Researcher: The target is a glutaredoxin domain-containing protein from the Parcubacteria group.

Target sequence: MQDLIFFYGEGCSYCVDMEEKIDTLIKEGFNISKLEVWNNMKNDAFLEKLDNGEEICGGVPFLINNKSGKRICGEATLDELRSWAKGE

Starting binder: SRQLREAKLALAKEYRQRAIEALNQMPGSVHSAKPIREMFRIQEEGLDTASIEELREQFEEVLEDLREEVRRQQ

In silico complex, binder last:
Amino acid sequence: MQDLIFFYGEGCSYCVDMEEKIDTLIKEGFNISKLEVWNNMKNDAFLEKLDNGEEICGGVPFLINNKSGKRICGEATLDELRSWAKGE
Amino acid sequence: SRQLREAKLALAKEYRQRAIEALNQMPGSVHSAKPIREMFRIQEEGLDTASIEELREQFEEVLEDLREEVRRQQ
Repeated sequence: MQDLIFFYGEGCSYCVDMEEKIDTLIKEGFNISKLEVWNNMKNDAFLEKLDNGEEICGGVPFLINNKSGKRICGEATLDELRSWAKGE
Repeated sequence: SRQLREAKLALAKEYRQRAIEALNQMPGSVHSAKPIREMFRIQEEGLDTASIEELREQFEEVLEDLREEVRRQQ
């Protein structure tokens, strides 16, 4: 299981901005999986499970650190994403 | 037939694109997957069993409900 997951929807405007920041972290050496959920029903089911049926965040963008349990709902700053990726 | 199946898939894709456009107008920082998931369900259940007209009606209902919610949020 991948520790760091960024769930996004293709065409989602907030996800475009978030992906730029995620790409920065990937260049810094973080191993982050990007899972598209609007055109992939298996990924959508996985997001729904981690989001407890949309009760926690309600959709995308959604980030989870499976090792620490930390989540981010919606947009975040680059510093917030670094803390999430490190589990801090 | 193959041509009919491809037309249904193209229609479904068109409506998903319209739904995405509407979702991007919604306030907040999180966009729900529910309207997109519903359109996939309609596609999956109807691809072999529903006419093009029946699929369009179902997609239109989802899209109109979404657009109405967007208007309420503005």

Modeller: All structures and binding outcomes here are computed predictions, not measurements.

Researcher: What does A33F do, at the start of the binder's second helix?

Modeller: It gives a poorer predicted binder. A33 hydrogen-bonds through its backbone to target E54, whereas the phenylalanine design has no reliable bound pose. A large ring may not fit where a methyl group sits.

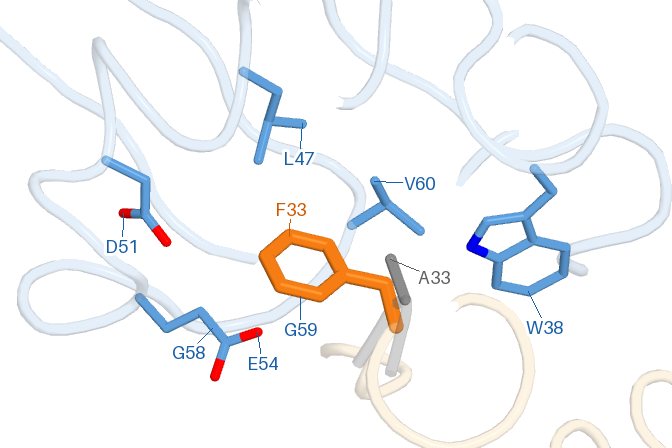
A33F near target W38, E54 and G58, with the old side chain gray, the new one orange and target residues blue. Only one of the repeated predictions is pictured each time, with dashes for its possible hydrogen bonds; some don't hold up in repeat predictions, and the text doesn't count them.

Researcher: And F40L, further along that helix?

Modeller: Predicted binding is about the same, so the parent sequence stays. F40 rests against target N39 and M41. Leucine keeps only M41, and binder R37 loses its salt bridge to target E54. A medium-sized hydrophobic group seems to be enough here.

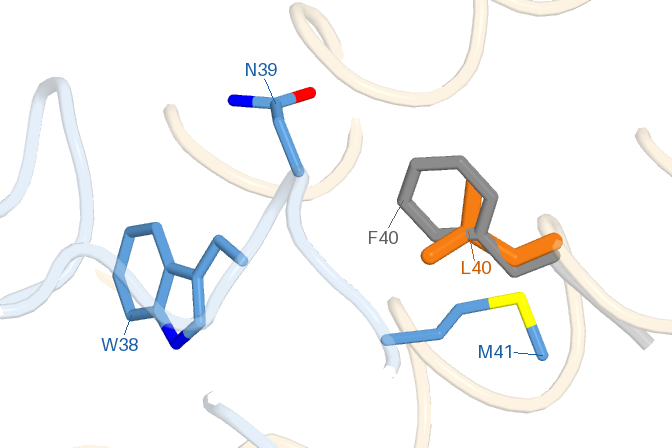
F40L beside target W38, N39 and M41.

Researcher: What about R16T in the first helix together with R37I in the second?

Modeller: The pair makes a poorer predicted binder, with no trustworthy pose. R16 only grazes target N39, but R37 forms salt bridges with target D44, E48 and E54. Losing that positive charge is the likelier cause, though this design cannot separate the edits.

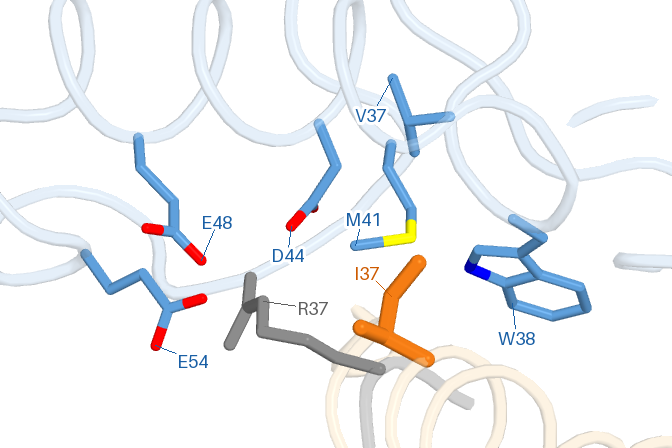
R37I with target D44, E48 and E54.

Researcher: How does S29M fare, in the loop between the helices?

Modeller: This is a better predicted binder, and it becomes the parent sequence. Serine only brushes target Y14, V60, P61, G74 and E75. Methionine packs against E75, so its longer, flexible side chain probably reaches surface that serine leaves uncovered.

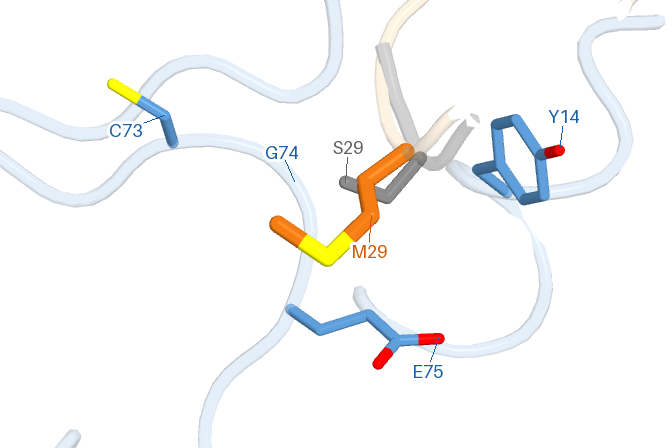
S29M near target Y14, G74 and E75.

Researcher: What happens with M26Q, earlier in the loop?

Modeller: The result is a poorer predicted binder. Glutamine keeps the backbone hydrogen bond that M26 makes to target Y14. Binder G28 loses its own bond to Y14, while binder K34 gains one to the backbone of target G53. Methionine may help shape the loop in a way that a polar side chain does not.

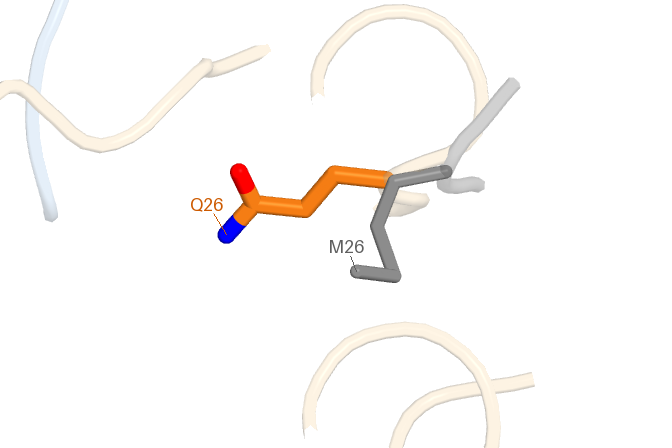
M26Q, with no target residue close enough to be drawn.

Researcher: And R37N, back in the second helix?

Modeller: That is a far poorer predicted binder. In the parent sequence, R37 pairs with target D44 and E48, and with asparagine the binder has no dependable placement. As with the earlier isoleucine, a shorter, neutral side chain presumably cannot serve this acidic patch.

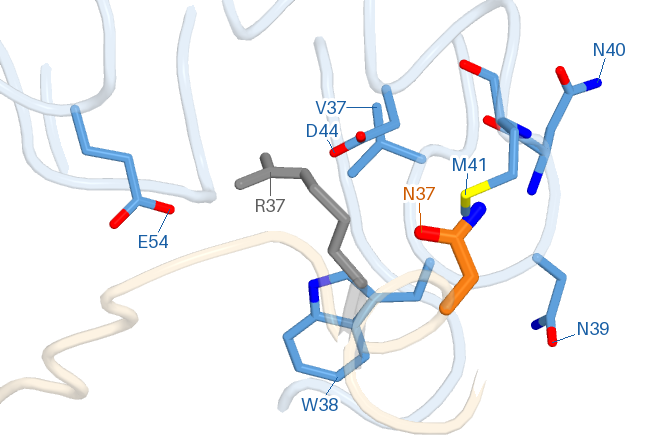
R37N laid onto the earlier design's pose, near target M41, D44 and E54.

Researcher: What does G28R do in the loop?

Modeller: It yields a poorer predicted binder. The backbone of G28 hydrogen-bonds to target Y14, which arginine hardly contacts. Binder M29 gains packing against target Y14 and G74, but that evidently does not compensate.

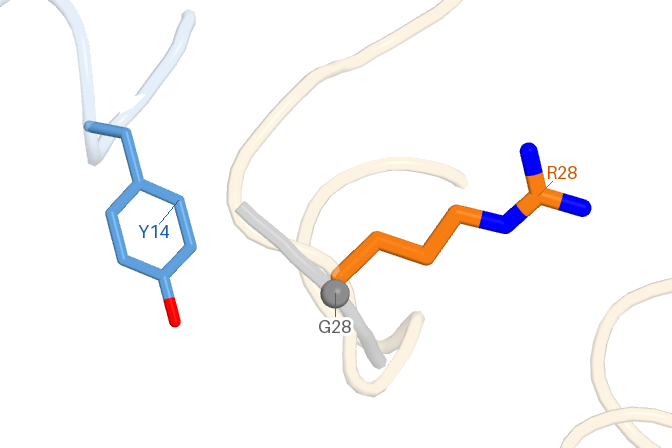
G28R next to target Y14.

Researcher: And G28Y at the same position?

Modeller: Tyrosine makes a far poorer predicted binder. It too gives up the backbone bond and only skims target Y14. Since two such different side chains both do badly, the loop may need glycine's small size or its unusual backbone angles.

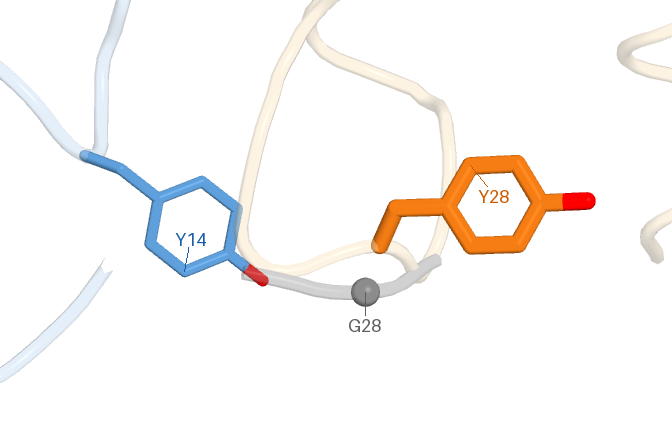
G28Y next to target Y14.

Researcher: How about M26K?

Modeller: The design is a poorer predicted binder. The backbone bond from position 26 to target Y14 disappears, leaving only a glancing contact. Glutamine keeps that bond and also falls behind, so the shared problem may be the loss of methionine's hydrophobic character.

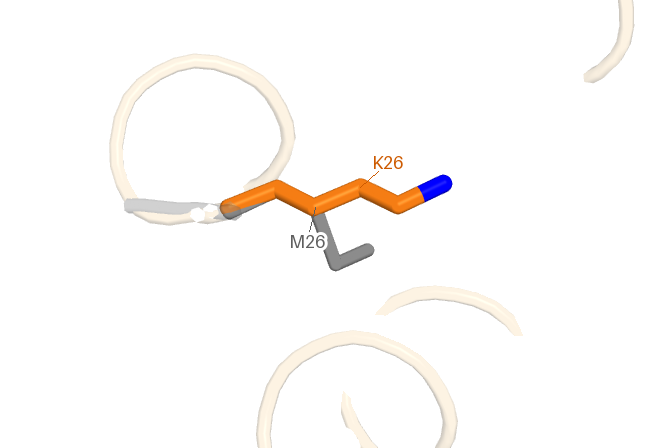
M26K, with no target residue near enough to show.

Researcher: What comes of F40A in the second helix?

Modeller: A far poorer predicted binder. Phenylalanine covers target N39 and M41, while alanine holds no lasting contact, although binder R16 gains a hydrogen bond to N39. Given that leucine is tolerated, the position seems to need enough hydrophobic bulk to reach M41.

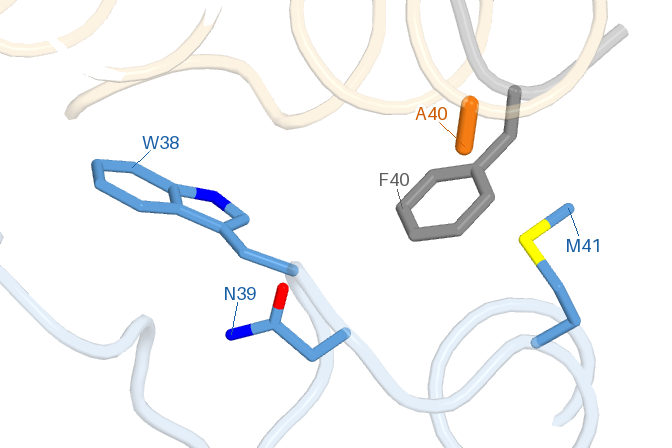
F40A facing target W38, N39 and M41.

Researcher: And S32W, at the end of the loop?

Modeller: It is a better predicted binder and joins S29M in the parent sequence. Serine's hydrogen bond to target E54 goes, and tryptophan only lightly touches target G58 and G59. Binder N24 also loses a hydrogen bond to target S13. These contacts do not explain the gain.

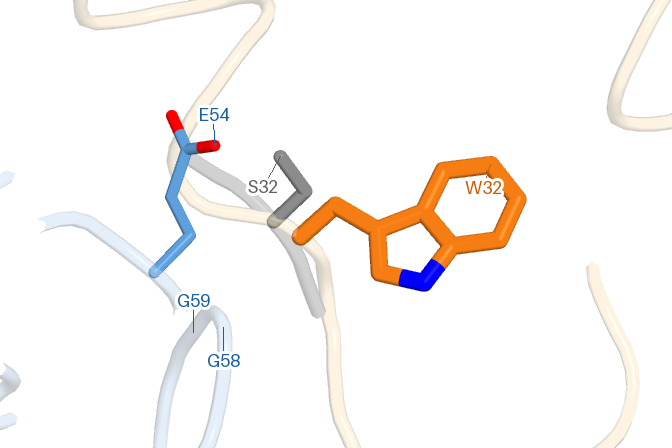
S32W near target E54, G58 and G59.

Researcher: What about L23Y, late in the first helix?

Modeller: This one is a far poorer predicted binder. Both leucine and tyrosine lie against target W38, and the only loss is binder F40's contact with target N40. The larger ring may crowd the interface, but the contacts leave the size of the drop unexplained.

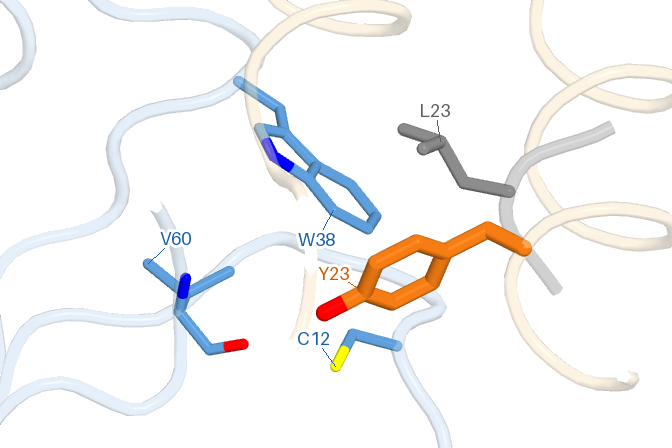
L23Y with target C12, W38 and V60.

Researcher: How does A33P fare?

Modeller: Proline gives a far poorer predicted binder. A33 now makes a backbone-to-backbone hydrogen bond with target G58. Proline, which has no amide hydrogen to donate, loses it and packs against target W38 instead. Contacts shift widely: binder K34 and R37 stop packing against target E54 and D44, respectively, while binder W32 picks up E54. Together with A33F, this suggests a need for a small residue with a free backbone NH.

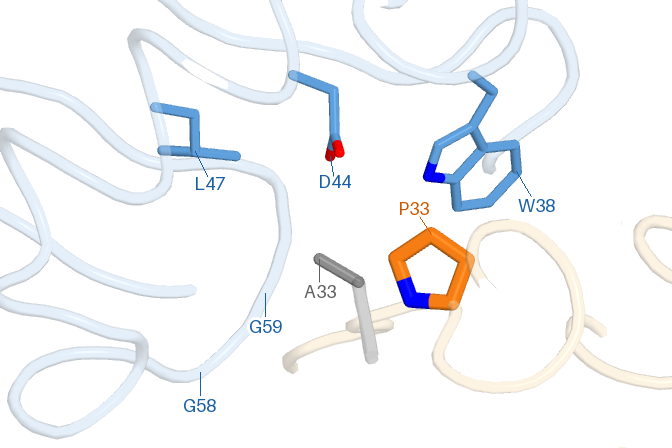
A33P among target W38, G58 and G59.

Researcher: And R16W in the first helix, combined with H31N in the loop?

Modeller: Together they make a far poorer predicted binder, with no convincing pose. In the parent sequence, R16 hydrogen-bonds to the backbone of target W38. H31 nestles against target C12, Y14 and W38 and bonds backbone to backbone with target V60. Either edit could be responsible.

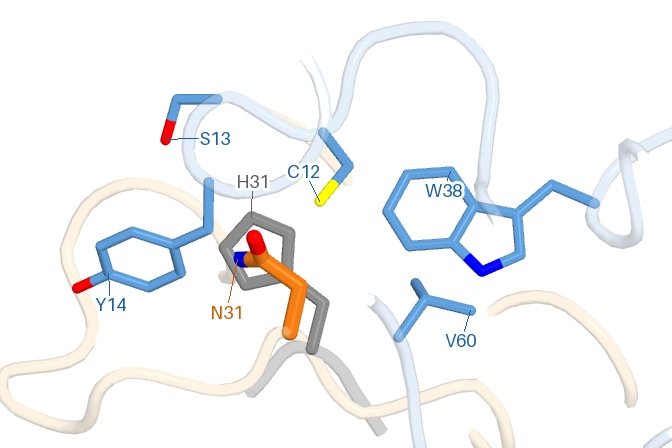
H31N with target C12, Y14, W38 and V60.

Researcher: What does H31M do by itself?

Modeller: It produces a better predicted binder and is carried forward. Methionine keeps the backbone bond to target V60 and the packing against C12 and W38, though histidine's contact with Y14 goes, as does binder F40's with target N40. A flexible, nonpolar side chain plausibly suits this largely hydrophobic site better than a polar ring.

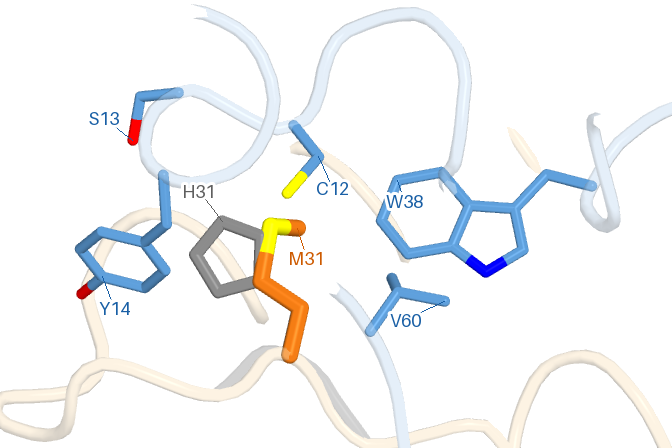
H31M with target C12, Y14, W38 and V60.

Researcher: And L23H in the first helix?

Modeller: Predicted binding is essentially unchanged, and the edit is not kept. In the current parent sequence, L23 has no persistent target contact. H23 makes a backbone hydrogen bond to target Y14, and binder I20 gains packing against target G11, but binder G28 and M29 lose their contacts with Y14. The gains and losses appear to cancel.

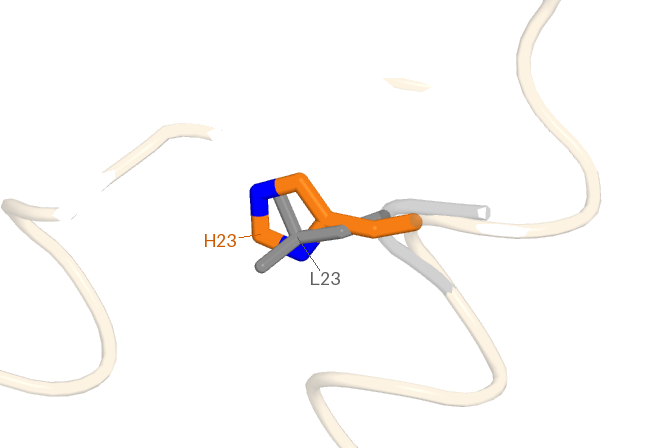
L23H, with no target residue close enough to appear.

Researcher: What about L23H together with Q25L, at the end of that helix?

Modeller: The combination is a better predicted binder, and both edits are kept. H23 now packs against target Y14 as well as bonding to it, with the same changes at binder I20, G28 and M29. Neither glutamine nor leucine at position 25 makes steady contact with the target. Since L23H alone changes little, Q25L seems to tip the balance, perhaps by steadying the helix end, though its effect without H23 is unknown.

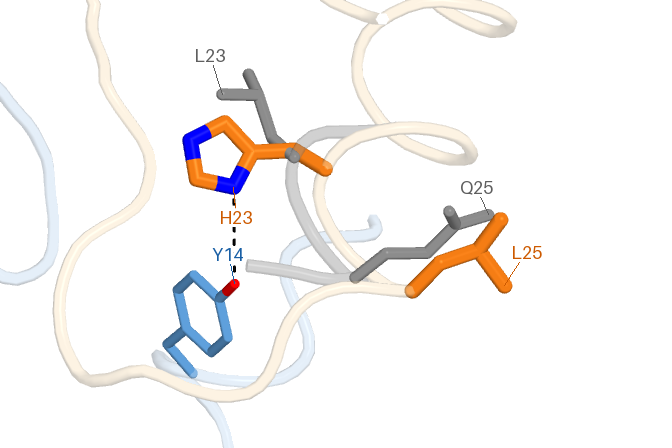
L23H and Q25L, with target Y14.

Researcher: And F40W in the second helix?

Modeller: Tryptophan makes a far poorer predicted binder. It keeps phenylalanine's contacts with target N39 and M41 but not the one with D44. Binder R16, H23 and N24 lose hydrogen bonds to target W38, Y14 and S13, respectively, although binder G28 regains its bond to Y14. The larger ring probably shifts the whole binder.

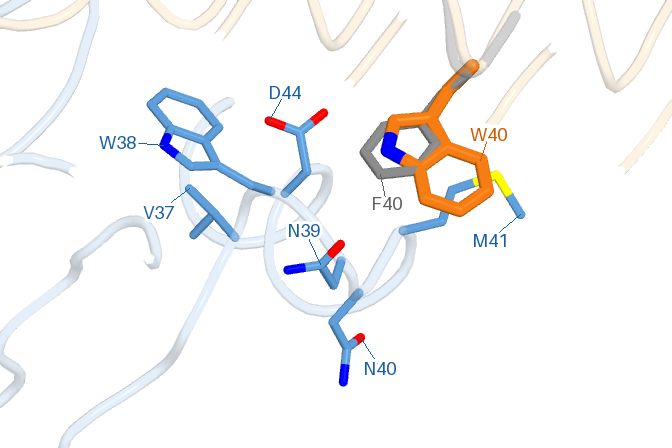
F40W beside target N39, M41 and D44.

Researcher: Which design is best overall?

Modeller: The one carrying L23H, Q25L, S29M, H31M and S32W. It is a far better predicted binder than the starting design, and its interface is modelled with confidence.

Final binder: SRQLREAKLALAKEYRQRAIEAHNLMPGMVMWAKPIREMFRIQEEGLDTASIEELREQFEEVLEDLREEVRRQQ

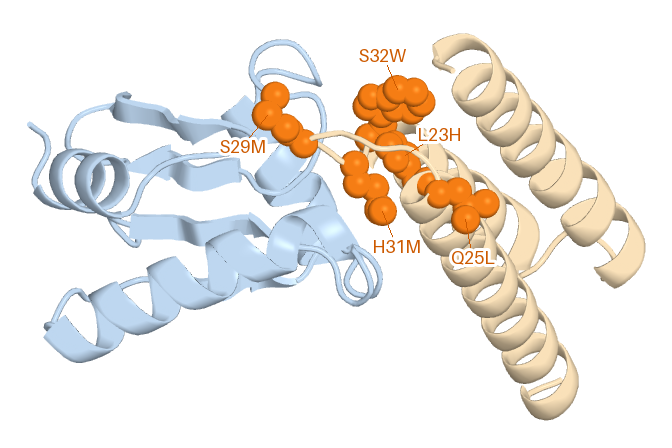
The final complex, with the target pale blue, the binder pale orange and side chains that differ from the start as orange spheres.

Researcher: So what does this target want from a binder?

Modeller: The predictions favor nonpolar packing around target W38, supplied by binder I20, M31, A33 and I36. Hydrogen bonds surround it: binder R16 to target W38, N24 to G11 and S13, H23 and M26 to Y14, M31 to V60, and A33 to G58. The target's acidic D44, E48 and E54 call for a long, positive side chain, arginine, at binder position 37. Target M41 is best met by phenylalanine or leucine at position 40, with alanine apparently too small and tryptophan too large.

In the binder's loop, the predictions favor methionine at 26, 29 and 31, glycine at 28 and tryptophan at 32, with histidine at 23 and leucine at 25 as a pair just before it. They argue against tyrosine at 23, glutamine or lysine at 26, bulky side chains at 28, phenylalanine or proline at 33, and removing the charge at 37.